The target is bacterial single-stranded DNA-binding protein.

Target sequence: MPEQNYVLIAGRLTRDPELRFTQKGLPVCSFDVAVNRRYKDQATGEWKDDTTYVPVTVWGPMGEKCKERVKKGSPVHVEGRLSSSDYVDKTGQKRKVIRLVAKRVQFLAVATPGETSGAPETAETEAATDKASDSSGIEEVPF

Starting binder sequence: SSPAEQAAYLARARQLMREFGAMQNVMERMMARLNRGARRGRFDARLFRRHRRLRRRFEARFDELMRVMDQL

A model of the two together, with the target as the first chain:
């Protein structure tokens, strides 16, 4: 059976990120990403939003960078894999939580446009064509 | 596992986490250079292959980190 577990999302943080350290001193950053889509309500004809909330975990220095760079409302792009864990809730019942363990976090907006990792190609407008550079699955097929 | 094994796993986890930052920085610079060339109608195949190779190494290291974390 293939071992495939790959998730890619884009959205905004619902609150400020929390940075914690495990008992062994490993940094871990946690936040939720609201992933939105719009749809037309068939009953009213109005456009509505459908939002999915994804808990994200970011280990190590990448997590520390997230704590420094993002806040409530920050737009991010997160690549990673799903991980599940069990816990016992306040009523003693076992619950399962699924989270996205990040391999990569991209910060889609910063305080100034010129500070992004990509070089801004225009003085004011984002160079949208530059974001469309070849990011296809071709990289994932080595032969 | 023994305290010595736990210390070894922790040291490895910390090293892998440090390497991720360095690898991500290098991959970001390579991708920025590739994107700049593409906007000028150029394709640096040698840089593309090097980026692909580094990406594959990063994925393998991430898988190792997850296995190490399972031991902690």
């Amino acid at each position: 059976m293939p071992e495939q577990n790959y998730v890619l999302i884009a959205g905004r943080l619902t609150r400020d990120p929390e940075l914690r350290f495990t008992q062994k001193g490993l940094p871990v950053c946690s936040f939720d990403v609201a992933v939105n889509r719009r749809y037309k309500d068939q009953a009213t004809g109005e456009w509505k939003d459908d939002t999915t909330y994804v808990p994200v975990t970011v280990w190590g220095p990448m997590g520390e960078k997230c704590k420094e760079r993002v806040k409530k409302g920050s737009p991010v792009h997160v690549e990673g894999r799903l991980s599940s864990s069990d816990y016992v809730d306040k009523t003693g019942q076992k619950r399962k939580v699924i989270r996205l363990v990040a391999k990569r976090v991209q910060f889609l907006a910063v305080a100034t446009p010129g500070e992004t990792s990509g070089a801004p190609e225009t003085a004011e407008t984002e160079a949208a064509t530059d974001k469309a550079s070849d990011s296809s699955g071709i990289e994932e097929v080595p032969f | 596992s023994s305290p010595a094994e736990q210390a070894a796993y922790l040291a490895r986890a910390r090293q892998l986490m440090r390497e991720f930052g360095a690898m991500q920085n290098v991959m970001e610079r390579m991708m920025a250079r590739l994107n700049r060339g593409a906007r000028r109608g150029r394709f640096d195949a040698r840089l593309f292959r090097r980026h692909r190779r580094l990406r594959r190494r990063f994925e393998a290291r991430f898988d190792e980190l997850m296995r190490v974390m399972d031991q902690l």

Every structure and binding effect described here is computed, not measured.

Q: Binder R55, in helix 2, forms a salt bridge with target E79. What does R55→Y do?

A: Predicted binding is essentially unchanged, so the starting binder remains the parent sequence. Tyrosine lies against E79 and hydrogen-bonds to it, which may make up for the salt bridge.

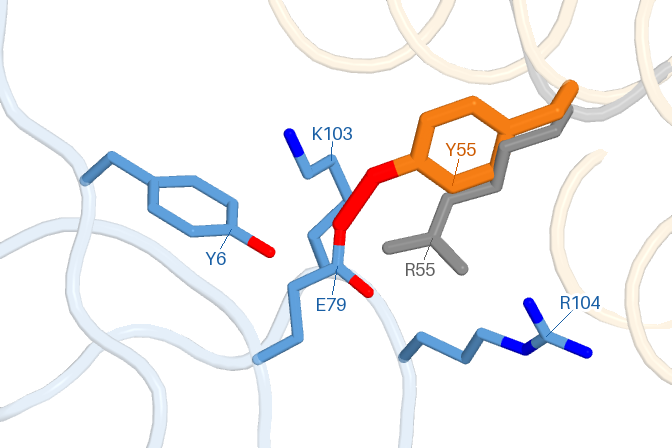
R55→Y near target E79, K103 and R104, with the old side chain gray, the new one orange and target residues blue. In every panel, a dashed line is a polar contact in that particular model; the text goes by what most predictions agree on, which may be fewer bonds.

Q: The binder's last residue, L72, grazes target K24 and L26. How does L72→Y fare?

A: Predicted binding is reduced, and leucine stays. The model cannot place this variant reliably, so contacts offer no explanation.

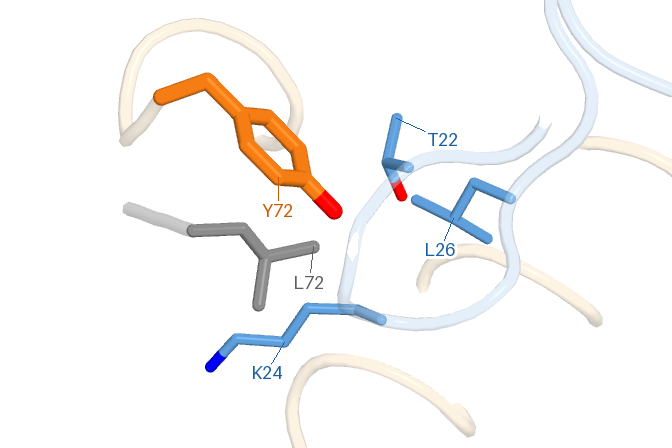
L72→Y overlaid on the parent's pose, near target T22, K24 and L26.

Q: Binder N25, in helix 1, has no lasting contact with the target. Does N25→S matter?

A: The variant is about as likely to bind, by the model, and is not kept. Serine finds no steady partner either.

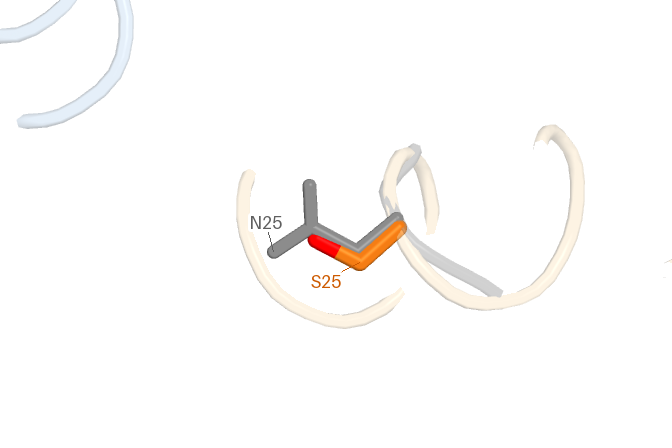
N25→S, with no target residue near enough to show.

Q: Binder R39 also lacks a steady target partner. What follows from R39→K?

A: Predicted binding holds level, and the parent sequence stands. Lysine preserves the charge and likewise makes no stable contact.

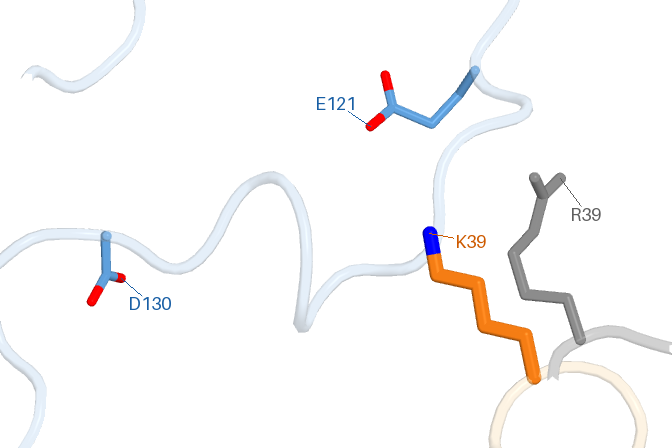
R39→K with target E121 and D130.

Q: Binder F62, in helix 2, rests against the target's strand residues R81, V101, A102 and K103. What happens with F62→L?

A: Predicted binding is greatly reduced, so phenylalanine stays. No reliable bound arrangement emerges. Leucine is hydrophobic too, but probably cannot cover this patch as the broad aromatic ring does.

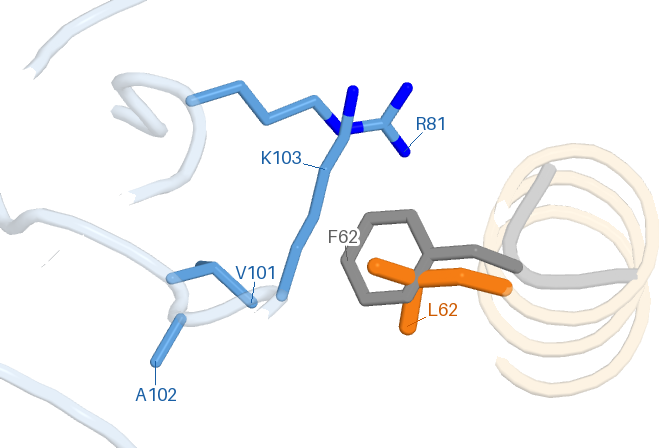
F62→L overlaid on the parent's pose, beside target R81, V101, A102 and K103.

Q: Binder M31, in helix 1, makes no persistent target contact. What is the effect of M31→E?

A: Predicted binding is improved, and this variant becomes the parent sequence. Glutamate forms a salt bridge with target R104, and binder M27 and F58 also settle against that arginine. Giving the positive charge a partner probably accounts for the gain, although binder Q24 loses a hydrogen bond to the target's K103 backbone.

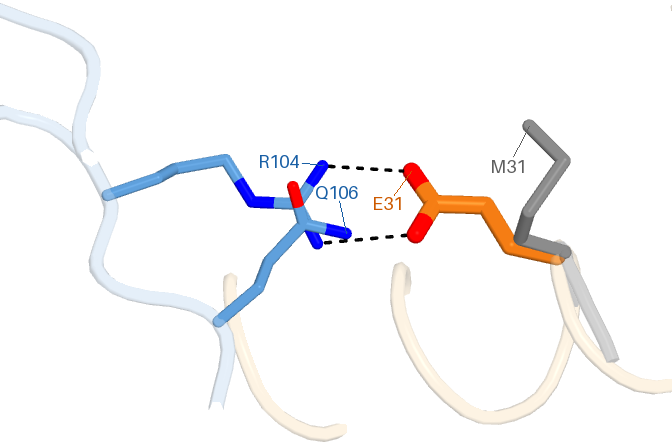
M31→E with target R104 and Q106.

Q: Binder R14, in helix 1, touches target L26 and hydrogen-bonds to the backbone of target K24. How does R14→K compare?

A: Predicted binding is about the same, and arginine is retained. Lysine keeps the L26 contact without the hydrogen bond, suggesting that this bond contributes little.

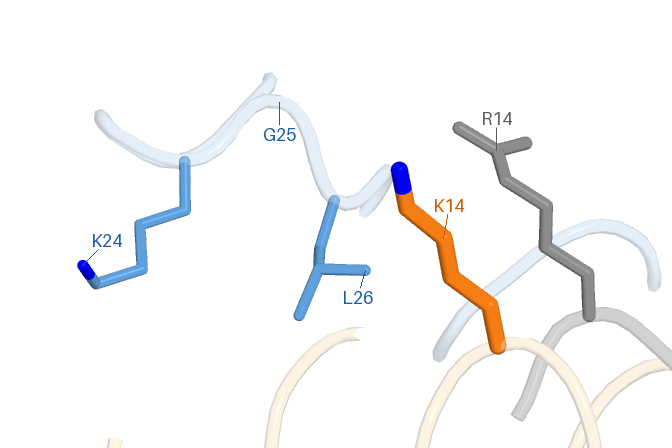
R14→K with target K24, G25 and L26.

Q: Binder R33, in helix 1, leans on target T129 and S133. What comes of R33→G?

A: The model finds binding about equally likely, and the parent sequence stays. Glycine has no steady contact and the binder shifts position, so the old contacts appear dispensable.

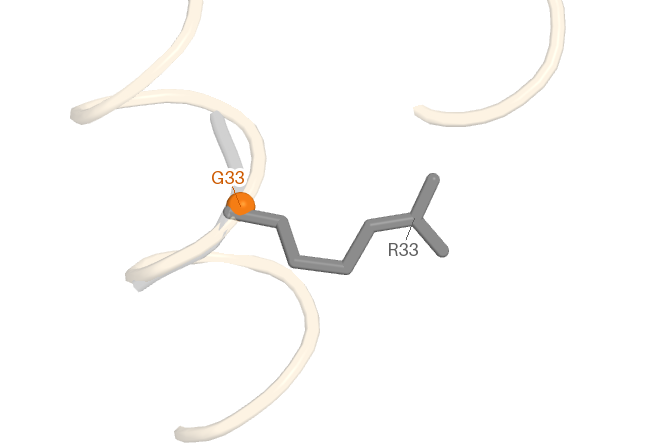
R33→G, with no target residue within drawing range.

Q: Binder F20, in helix 1, sits against target K103. What does F20→M bring?

A: Predicted binding is greatly improved, and M20 joins the parent sequence. Methionine only brushes K103, and binder M27 loses contact with target R104, so the contacts do not explain the gain. Possibly a flexible chain fits more easily here than a rigid ring.

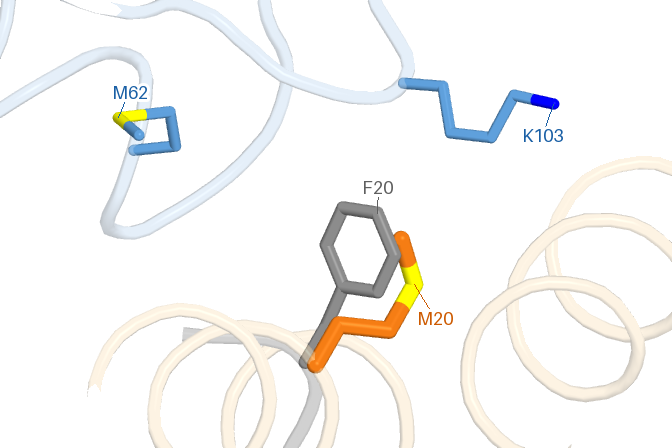
F20→M with target M62 and K103.

Q: Binder E59, in helix 2, lies against target K103 and forms a salt bridge with it, close to the like charge of target E79. Does E59→D make a difference?

A: This variant is more likely to bind, by the model, and is carried forward. Aspartate keeps the salt bridge and remains near E79. Elsewhere, binder N25 and E28 gain a hydrogen bond and a salt bridge, respectively, with target K65, and binder L54 meets target V141. The shorter side chain may let the helices seat better.

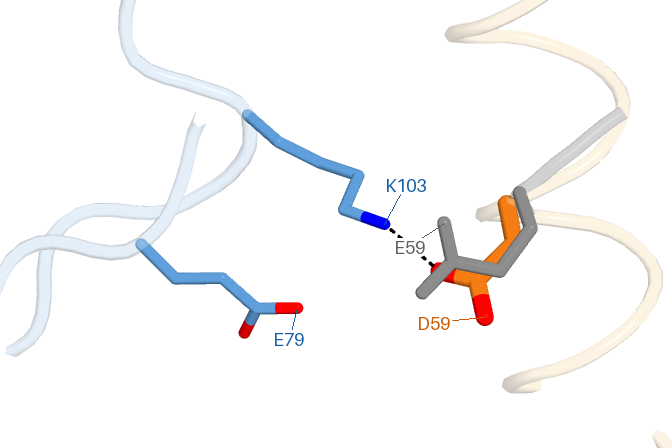
E59→D with target E79 and K103.

Q: Binder R40, in helix 1, pairs with the opposite charge of target E126. What results from R40→A?

A: Predicted binding is effectively unchanged, and the replacement is not adopted. The salt bridge disappears, as does one between binder R33 and target D134, so both seem to matter little.

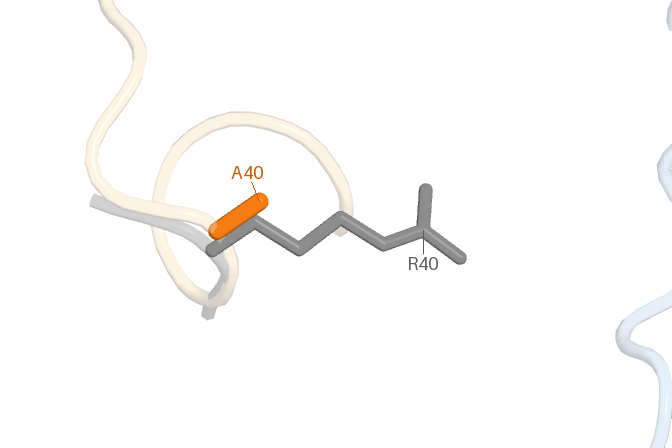
R40→A, with no target residue close enough to appear.

Q: Binder N25 now hydrogen-bonds to target K65, while binder R55 bridges to target E79 near the positive K103 and R104. What about N25→V + R55→F?

A: The variant is far less likely to bind, by the model, and is dropped. Valine has no steady contact, and phenylalanine only skims E79 and K103. Unlike the tyrosine tolerated earlier, it has no hydroxyl to offer E79. That may contribute, but neither replacement is tested alone.

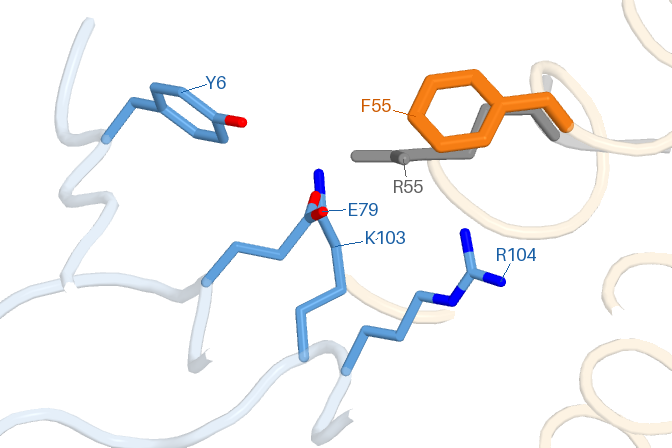
R55→F with target Y6, E79, K103 and R104.

Q: Binder R46, in helix 2, has no regular target partner. How does R46→K turn out?

A: Predicted binding stays much the same, as the binder keeps its charge, and R46 remains in the parent sequence. Lysine does not engage the target steadily either.

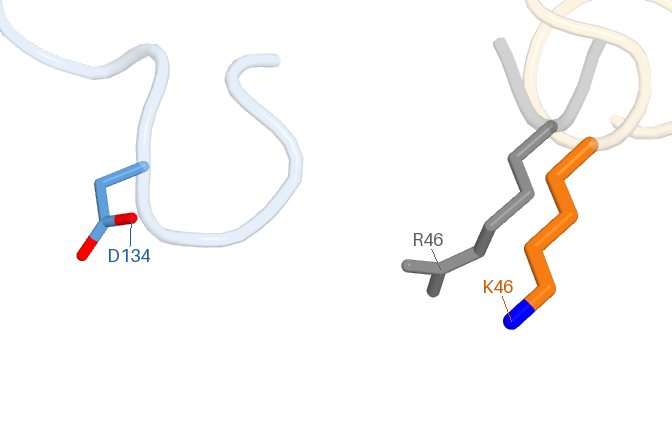
R46→K with target D134.

Q: Binder E28, within helix 1, forms a salt bridge with target K65. What does E28→P do?

A: It reduces predicted binding and is set aside. Proline loses the bridge and only grazes target R104. The binder shifts, giving up contacts with target E139, V141 and F143. Lacking a backbone amide hydrogen, proline probably disturbs the helix as well as removing the charge.

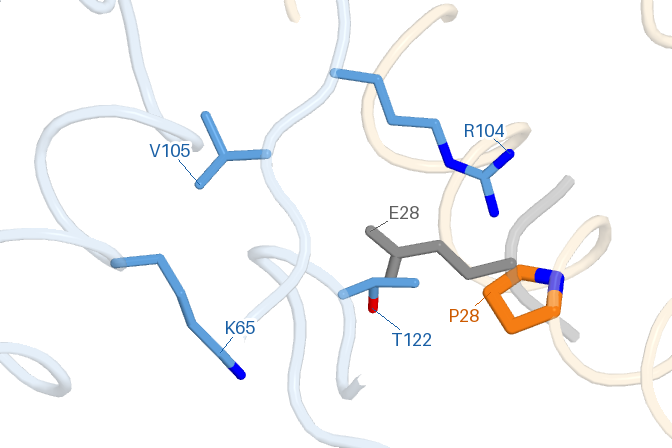
E28→P with target K65, R104, V105 and T122.

Q: In helix 2, binder R50 forms a salt bridge with target E140, and binder F58 lies against target K103 and R104. How does R50→Y + F58→W fare?

A: Predicted binding is sharply reduced, and neither replacement is kept. Tyrosine finds no stable partner, tryptophan touches target M62 and K103, and the binder moves, losing contacts with target F143. The larger ring, the lost salt bridge or both could be responsible.

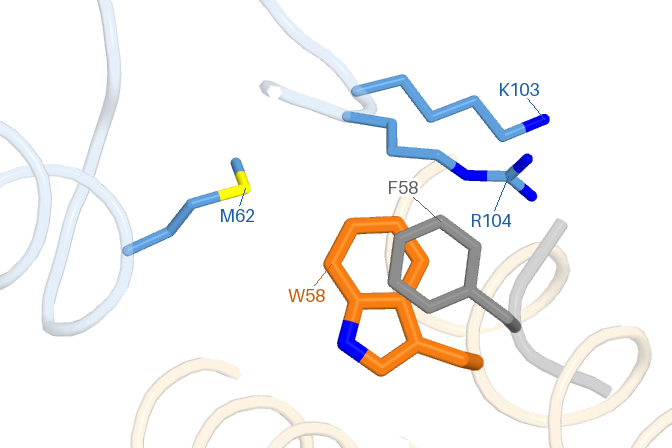
F58→W with target M62, K103 and R104.

Q: In helix 1, binder G21 scarcely reaches target M62, while binder Q24 touches target M62 and R104 and hydrogen-bonds to the V105 backbone. What happens with G21→F + Q24→D?

A: The pair improves predicted binding and enters the parent sequence. Phenylalanine covers P61, M62 and K65 on a target helix. Aspartate keeps the M62 contact and forms a salt bridge with R104, while binder N25 loses its bond to K65. Both added nonpolar contact and charge pairing plausibly help, though their shares cannot be separated.

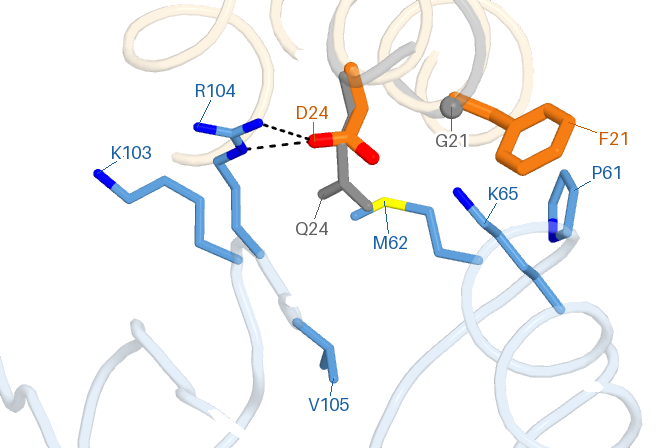
G21→F + Q24→D with target P61, M62, K65 and R104.

Q: Binder V26, in helix 1, contacts E139 and V141 in the target's tail. What is the effect of V26→L?

A: Predicted binding is roughly unchanged, so valine stays. Leucine touches target E139 and E140, apparently an even trade.

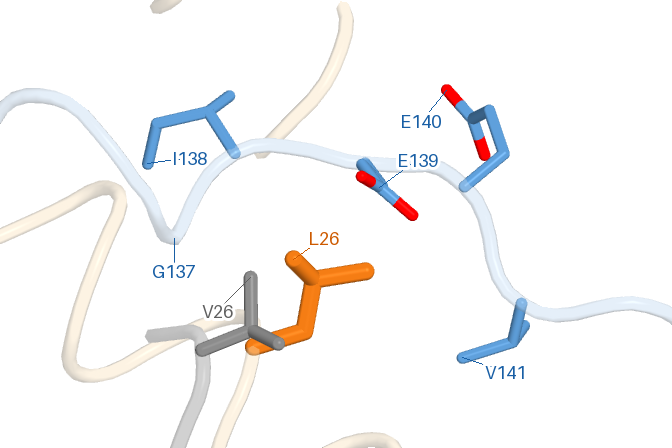
V26→L with target residues G137 through V141.

The best design overall carries F20→M + G21→F + Q24→D + M31→E + E59→D. Its modelled interface is confident, and its predicted binding is greatly improved over the start.

Final binder sequence: SSPAEQAAYLARARQLMREMFAMDNVMERMEARLNRGARRGRFDARLFRRHRRLRRRFDARFDELMRVMDQL

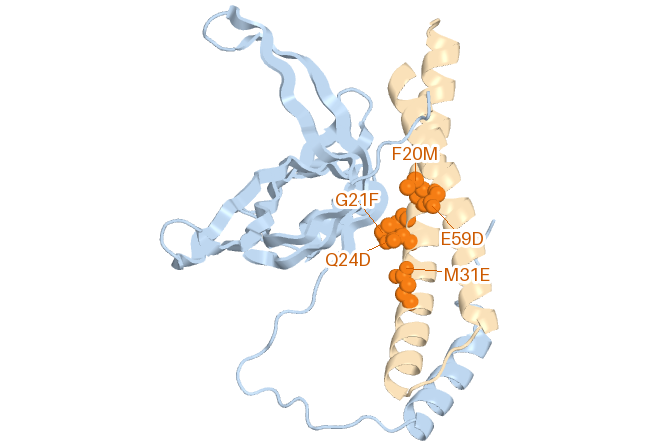
The final complex, with the target pale blue, the binder pale orange and side chains that differ from the start as orange spheres.

Against this target, the predictions favor acidic binder residues facing its basic side chains: D24 and E31 at target R104, E28 at target K65, and the short D59 at target K103. They also favor aromatic cover from binder F62 on the strands around target A102 and K103, and methionine over phenylalanine at binder position 20. Binder F21 suits the target helix at P61 and M62, though it is tested only together with D24. Binder L10, M17, M66 and M69 supply nonpolar contacts around target L26, W59 and V101, but no variant probes them.

At binder position 55, the predictions appear to favor a side chain that can bond to target E79, such as arginine or tyrosine. They are largely indifferent to the single replacements tried at binder positions 14, 25, 26, 33, 39, 40 and 46. They disfavor shrinking F62 to leucine, placing proline at position 28, ending the binder with tyrosine, and the combinations N25→V + R55→F and R50→Y + F58→W.